# A nanobody against a phage glutaredoxin, mutation by mutation

Our target was a glutaredoxin from an unclassified Caudoviricetes phage: MIKTFYTVYTTSAFECPYCKIALDLLRVYGVDFIVKDINIDAGAREEFLAAGHTKVPQCYREDVLIGGSDKLKEHLRMTLVGAQNEAEIERKTKF

We started from this nanobody, numbered sequentially along its chain: QVQLVETGGGLVQPGGSLKLSCAASGSIGVFDYMGWYRQAPGKQRELVATMKRSGTTRSEDSVKGRFTISRDNAKNTVYLQMNSLKPEDTAVYYCNAAQEGGGYTLYWGQGTQVTVSS

Here is the predicted structure of the unmutated complex.
């Protein structure tokens, strides 16, 4: 079974409000996610640079780039709320 | 394509001093954040000292009172003055900076080696 998860490239190099917003969004929506801190994790930094990124945060769903915190917010609102509503409707109308 | 270039590293005796410089290559605006980090062999990169656009500074406890971050806006250069150096300060020192703009654009350098040894 493939489980959908999110990845957020962040930095601990300074207080990053946009990074905090991205993580808080993922927590509120209750999705599985991992954090890759490009300041302390050399592998994460290499991935970040190889992808051509220069800004934090960078949010991914599986291997697909979403973008920064504002893009993540829009994505979660449109994708998970809709999926949740659709599943609820399907369950109620199946009977 | 802007890079930060660190200079001023080298070999120094315990108790000695060094001043690191970090200069931007190219034309960039004022940084919202500047910082010095270090990484010793086999260890994670750690914070040394930071400075915000406002001039507010912050230092790691292990270097407080010994290391001072400063900048010269006319030269687009940030400095790390390191005094009372100890063998445990041996590391590669990195300069990082960031600018806000719908996220934080990151700038980093290649690092400069500091070795404190008899």
């Amino acid at each position: 079974m493939i489980k959908t998860f999110y990845t957020v490239y962040t930095t601990s190099a300074f207080e990053c409000p946009y990074c905090k917003i991205a993580l808080d969004l993922l927590r509120v929506y209750g999705v599985d996610f991992i954090v890759k801190d490009i300041n302390i994790d050399a592998g994460a930094r290499e991935e970040f640079l190889a992808a051509g990124h220069t800004k934090v945060p960078q949010c991914y769903r599986e291997d697909v780039l979403i973008g920064g915190s504002d893009k993540l917010k829009e994505h979660l609102r449109m994708t998970l709320v809709g999926a949740q509503n659709e599943a609820e409707i399907e369950r109620k109308t199946k009977f | 394509q802007v890079q930060l270039v660190e200079t001023g590293g080298g070999l120094v005796q315990p108790g000695g001093s060094l001043k690191l410089s970090c200069a931007a290559s190219g034309s960039i605006g004022v940084f919202d954040y500047m910082g010095w980090y270090r990484q010793a062999p086999g260890k994670q990169r750690e914070l040394v000292a930071t400075m915000k656009r406002s001039g507010t500074t912050r230092s790691e406890d292990s270097v407080k009172g010994r290391f001072t971050i400063s900048r010269d806006n006319a030269k687009n250069t940030v400095y790390l003055q390191m005094n009372s150096l100890k063998p445990e300060d041996t590391a590669v020192y990195y300069c990082n900076a960031a600018q806000e703009g719908g996220g934080y654009t990151l700038y980093w350098g290649q690092g400069t080696q500091v070795t404190v040894s008899s």

The site combined target loops, including Thr11 to Cys16 and Thr54 to Pro57, with helical residues such as Tyr18, Phe48 and Asp70. The nanobody's CDR3 lay across it, with Tyr104 and Leu106 making backbone hydrogen bonds to the target's Val56 and Thr54.

Every structure and outcome here is a model prediction, and experiments might disagree. Each candidate was compared with the baseline, the best design up to that point.

## 1. Gly102→Ala + Gly103→Leu + Leu106→Phe

These three CDR3 mutations were predicted to make the nanobody bind far worse. Both glycines had grazed the target's Tyr18, while Leu106 had rested against its Phe14, Phe48 and Val56. The candidate had no reliable pose, and we could not tell which mutation was responsible.

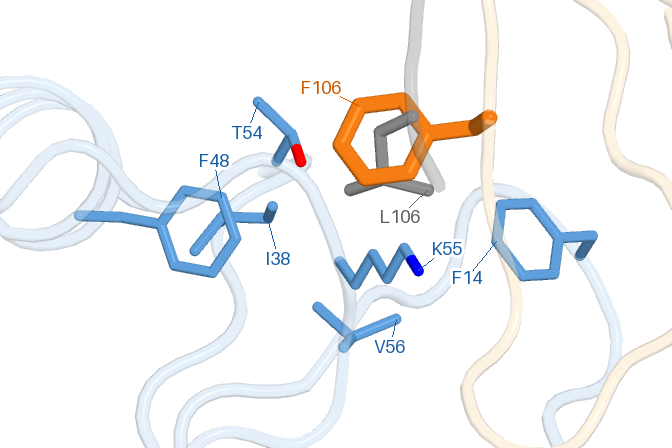
Leu106→Phe is shown near target Phe14, Phe48 and Val56, with the old side chain gray, the new one orange and target residues blue. The close-ups each come from a single predicted structure, whose polar contacts are dashed; only those that persist from model to model count as bonds in the text.

## 2. Phe31→Leu + Gly101→Ser + Leu106→Phe

The predicted binding outlook here was strongly negative. Phe31, in CDR1, had made no lasting contact, and Gly101 had formed a backbone hydrogen bond with the target's Lys55. Again the model could not place the nanobody with confidence. Notice that both candidates so far shared Phe106.

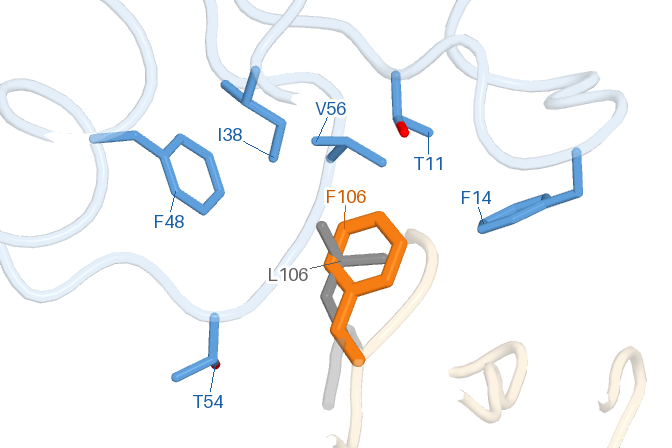
Leu106→Phe is shown with target Thr11, Phe14, Phe48 and Val56.

## 3. Leu106→Phe

Given this mutation alone, the model expected greatly diminished binding. It was enough to lose the pose, so the earlier candidates told us little about their other mutations. Phenylalanine is hydrophobic like leucine, but its rigid ring may not have fitted among the target's Phe14, Phe48 and Val56 while the backbone stayed bonded to Thr54.

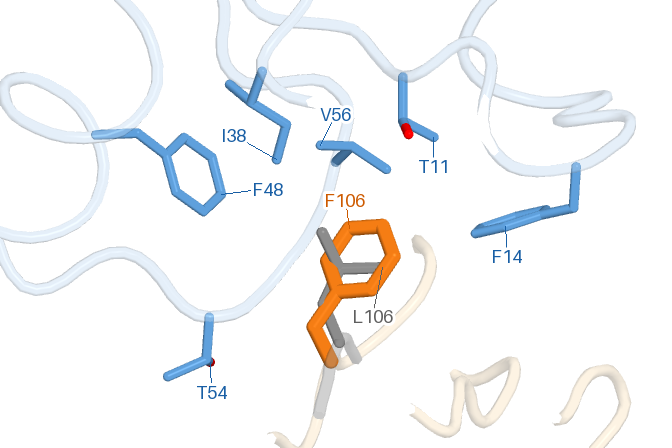
Leu106→Phe is shown with target Phe14, Ile38, Thr54 and Val56.

## 4. Tyr33→His + Thr50→Leu + Gly102→Arg

With these in place, the nanobody appeared in the prediction to outbind the baseline, and we carried all three forward.

In CDR1, His33 kept tyrosine's contact with the target's Phe14. In CDR2, Thr50 had only brushed target Ala13, whereas Leu50 reached Phe14, a natural partner for a hydrophobic side chain. Arg102 lay loosely near the target's Tyr18, Lys55 and Asp70, and the binder's Thr105 eased away from Lys55. Fuller burial of Phe14 was a plausible explanation, but no mutation was tested separately.

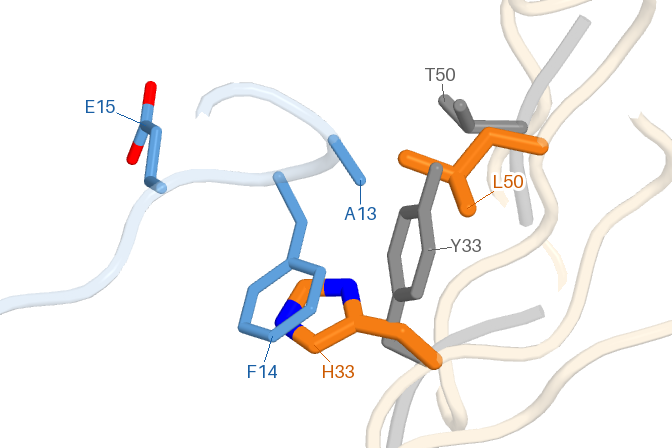
Tyr33→His and Thr50→Leu are shown beside target Ala13, Phe14 and Glu15.

## 5. Ala97→Val

This mutation was predicted to make the nanobody bind worse. Neither residue, at the base of CDR3, touched the target consistently, although the binder's Thr105 regained its packing against target Lys55. The contacts did not explain the loss.

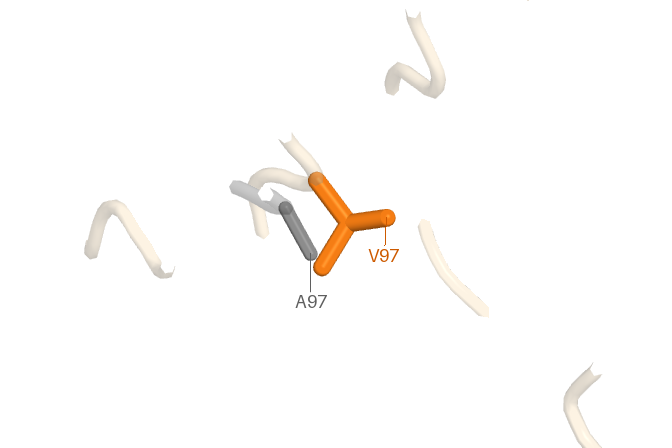
Ala97→Val is shown with no target residue close enough to draw.

## 6. Gly103→Lys

The computed outlook for binding was sharply negative. Gly103 had skimmed the target's Tyr18, Val56 and Pro57, and with lysine there was no dependable pose. Glycine takes little room and permits unusual backbone angles, and the loop may have needed either property.

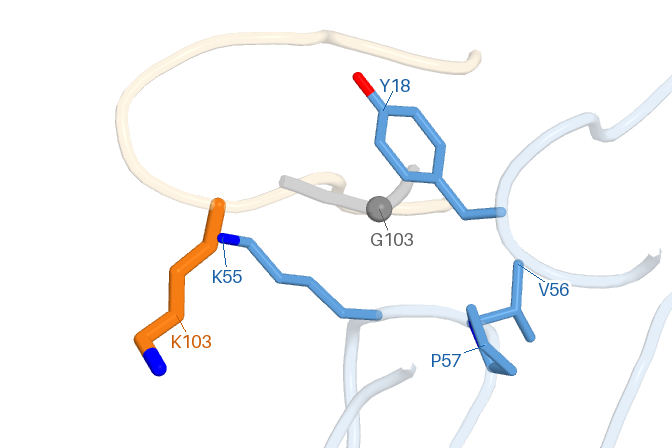
Gly103→Lys is laid onto the baseline pose near target Tyr18, Lys55, Val56 and Pro57.

## 7. Leu50→His + Glu100→Met + Leu106→Ile

For this trio, the model expected much weaker binding and found no convincing pose. Leu50 and Leu106 had both leaned on the target's Phe14, and Glu100 had hydrogen-bonded to its Tyr18. Histidine added polarity, methionine gave up the carboxylate, and isoleucine moved a branch closer to the backbone. Any of these could have mattered.

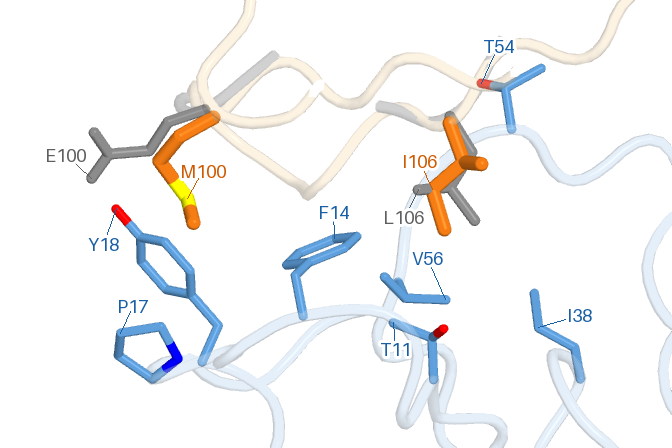
Leu106→Ile and Glu100→Met are laid onto the baseline pose near target Phe14, Tyr18 and Val56.

## 8. Gly101→Asn

With Asn101, the nanobody was predicted to outbind the baseline, and this became our new baseline. The backbone hydrogen bond to the target's Lys55 persisted, with no new contact to account for the gain. Asparagine tolerates some backbone shapes typical of glycine, so it may have kept the turn while reducing its flexibility.

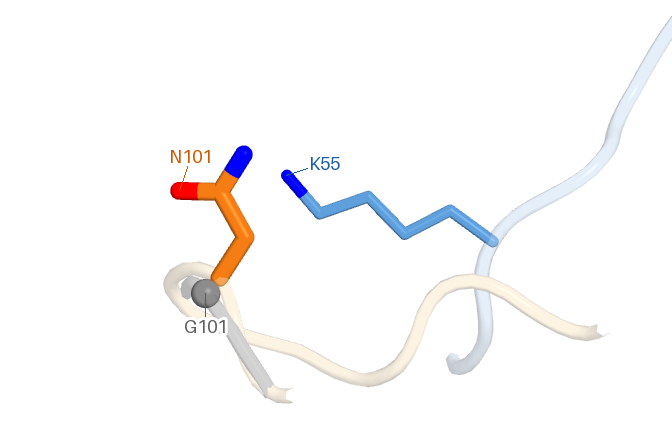
Gly101→Asn is shown beside target Lys55.

## 9. Leu106→Thr

Threonine here was predicted to make the nanobody bind far worse, and its placement became uncertain. Being shorter and more polar than leucine, it probably could not replace the packing against the target's Phe14 and Val56. With a larger and a smaller residue each faring badly alone, position 106 seemed to need a close hydrophobic fit.

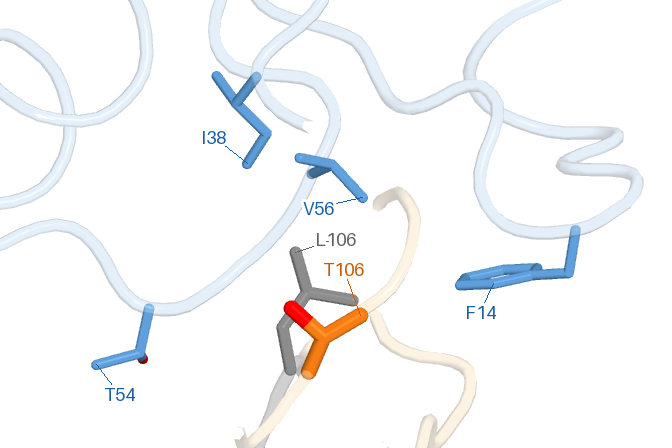
Leu106→Thr is laid onto the baseline pose near target Phe14, Ile38, Thr54 and Val56.

## 10. Leu50→Glu + Tyr104→Ala + Thr105→Lys

The predicted binding outlook was about neutral, so we kept the baseline.

Glu50 largely let go of the target's Phe14. Ala104 lost tyrosine's packing against target Phe14, Cys16, Pro17 and Tyr18, but kept the backbone bond to Val56. Meanwhile, Lys105 settled against target Thr54, which Thr105 had only grazed, and Leu106 reached target Ile38. Arg102 also replaced Glu100 as the partner of the target's Tyr18.

Gains may have offset losses. At least in this combination, the large ring at 104 was dispensable.

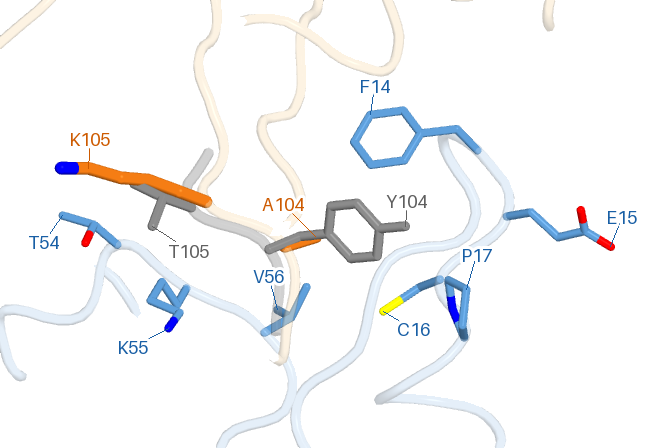
Tyr104→Ala and Thr105→Lys are shown with target Phe14, Cys16, Thr54 and Val56.

## 11. Ala97→Val

Given this mutation again, now alongside Asn101, the model expected diminished binding. Position 97 still made no stable target contact, with either side chain. Perhaps the branched valine disturbed how CDR3 was seated, but the contacts offered no evidence.

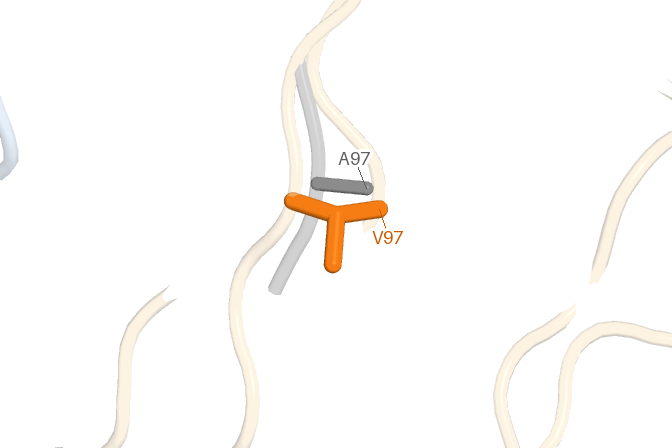
Ala97→Val is shown without any target residue in drawing range.

## 12. Tyr104→Glu + Thr105→Leu + Leu106→Arg

With these three, the nanobody appeared in the model to fall far below the baseline, with no trustworthy pose. Thr105 had been only lightly engaged, but its neighbors had both lain against the target's Phe14 and bonded to the target's backbone. Burying charges there would probably be costly, though we could not separate the effects.

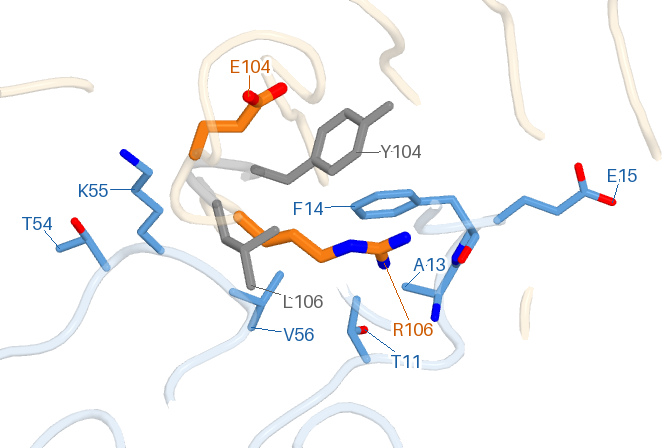
Leu106→Arg and Tyr104→Glu are laid onto the baseline pose near target Phe14, Thr54 and Val56.

## 13. Tyr104→Leu

This mutation was predicted to make the nanobody bind far better, and it joined the baseline.

Leu104 kept the packing against the target's Phe14 and Cys16 and the backbone bond to Val56, while releasing Pro17 and Tyr18. Around it, the interface shifted. The binder's Asn96 came against Phe14 as Leu106 left it, and Arg102 took over from Glu100 in packing and hydrogen bonding with Tyr18.

That handover had also occurred in the neutral Ala104 candidate, so it was unlikely to be the whole story. Leucine may have been small enough to let the loop resettle, yet large enough to keep hydrophobic contacts that alanine lost.

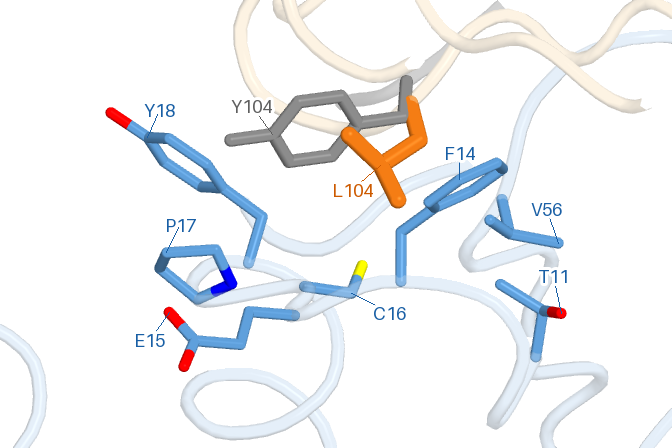
Tyr104→Leu is shown with target Phe14, Cys16, Tyr18 and Val56.

## 14. Gly103→Thr + Leu104→Gln + Leu106→Arg

The modelled binding outlook was heavily negative, and no clear pose emerged. Threonine added bulk where Gly103 had passed close to the target's Lys55 to Pro57. Glutamine put an amide where Leu104 had met target Phe14 and Cys16, and arginine put a charge where Leu106 now nestled against target Thr11, Ile38 and Val56. Each was a plausible cause.

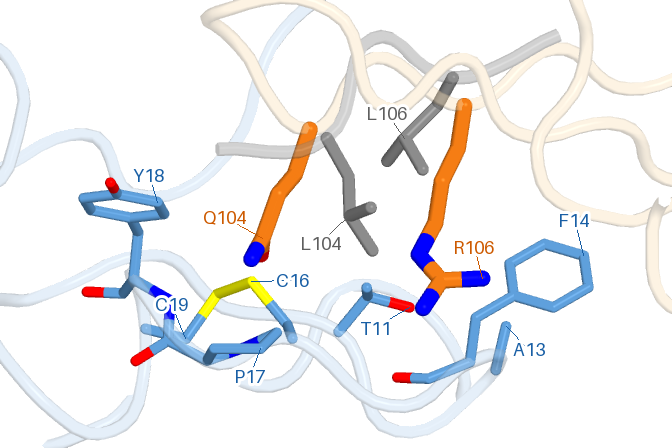
Leu104→Gln and Leu106→Arg are laid onto the baseline pose near target Thr11, Phe14 and Cys16.

## 15. Lys52→Met

Given this CDR2 mutation, the model expected greatly weakened binding and could no longer settle on a pose. Lys52 had made only glancing contact with the target's Glu15, too little to explain so large an effect. Opposite charges attract at a distance, however, and neutral methionine may have removed that help.

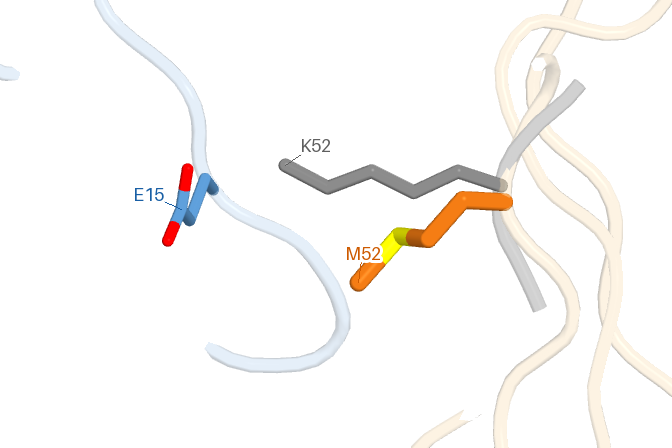
Lys52→Met is laid onto the baseline pose beside target Glu15.

## 16. Leu104→Gln

With glutamine alone, the nanobody was predicted to underperform the baseline badly, again without a secure pose. Glutamine is close to leucine in size, so polarity was the likelier problem. Its amide needs hydrogen-bond partners, which the side chains of the target's Phe14 and Cys16 would supply poorly.

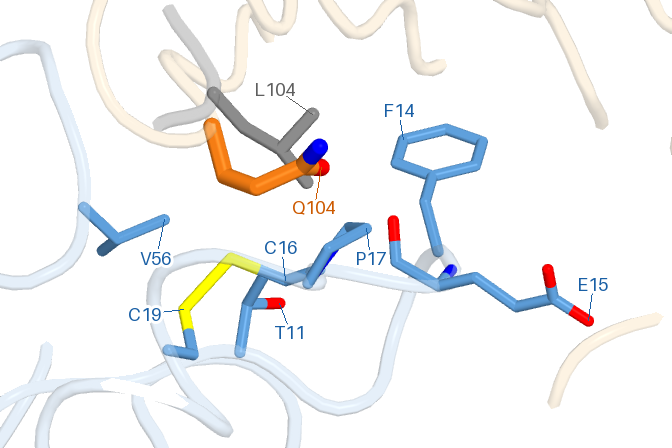
Leu104→Gln is laid onto the baseline pose near target Phe14, Cys16 and Val56.

## What this target wanted

The best design was candidate 13, carrying Tyr33→His + Thr50→Leu + Gly101→Asn + Gly102→Arg + Tyr104→Leu. It was predicted to bind far better than the start, with a confidently modelled interface.

Here is its sequence: QVQLVETGGGLVQPGGSLKLSCAASGSIGVFDHMGWYRQAPGKQRELVALMKRSGTTRSEDSVKGRFTISRDNAKNTVYLQMNSLKPEDTAVYYCNAAQENRGLTLYWGQGTQVTVSS

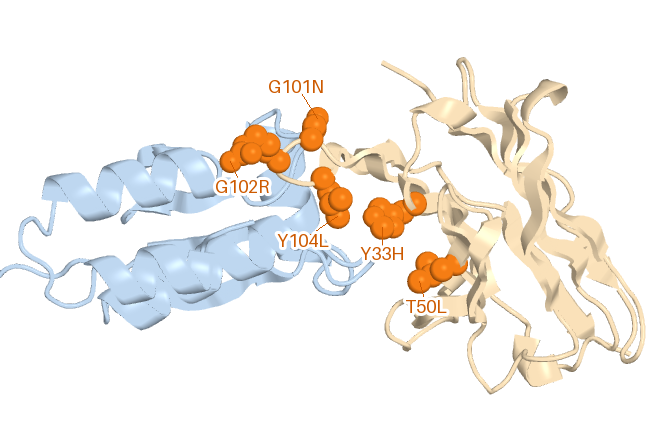
The whole final complex is shown with the target pale blue, the binder pale orange and side chains that differ from the start as orange spheres.

The predictions favored surrounding the target's Phe14, here with the binder's His33, Leu50, Asn96, Ala98 and Leu104. They also favored leucines at 104 and 106, which combined hydrophobic packing with backbone bonds to target Val56 and Thr54.

Polar residues suited the neighboring turn. In the final model, Asn101 lay against target Lys55, while Arg102 hydrogen-bonded to Tyr18 and formed a salt bridge with Asp70. In the framework, Tyr37 held target Ala13 and Trp108 covered target Phe48 and Leu49, though neither was varied. The binder's Arg45 remained near the target's own Arg45, a possible repulsion that went untested.

The predictions argued against phenylalanine or threonine at binder position 106, and against glutamine at 104. They also favored keeping Gly103, Ala97 and Lys52, each of which was costly to replace despite little or no contact with the target.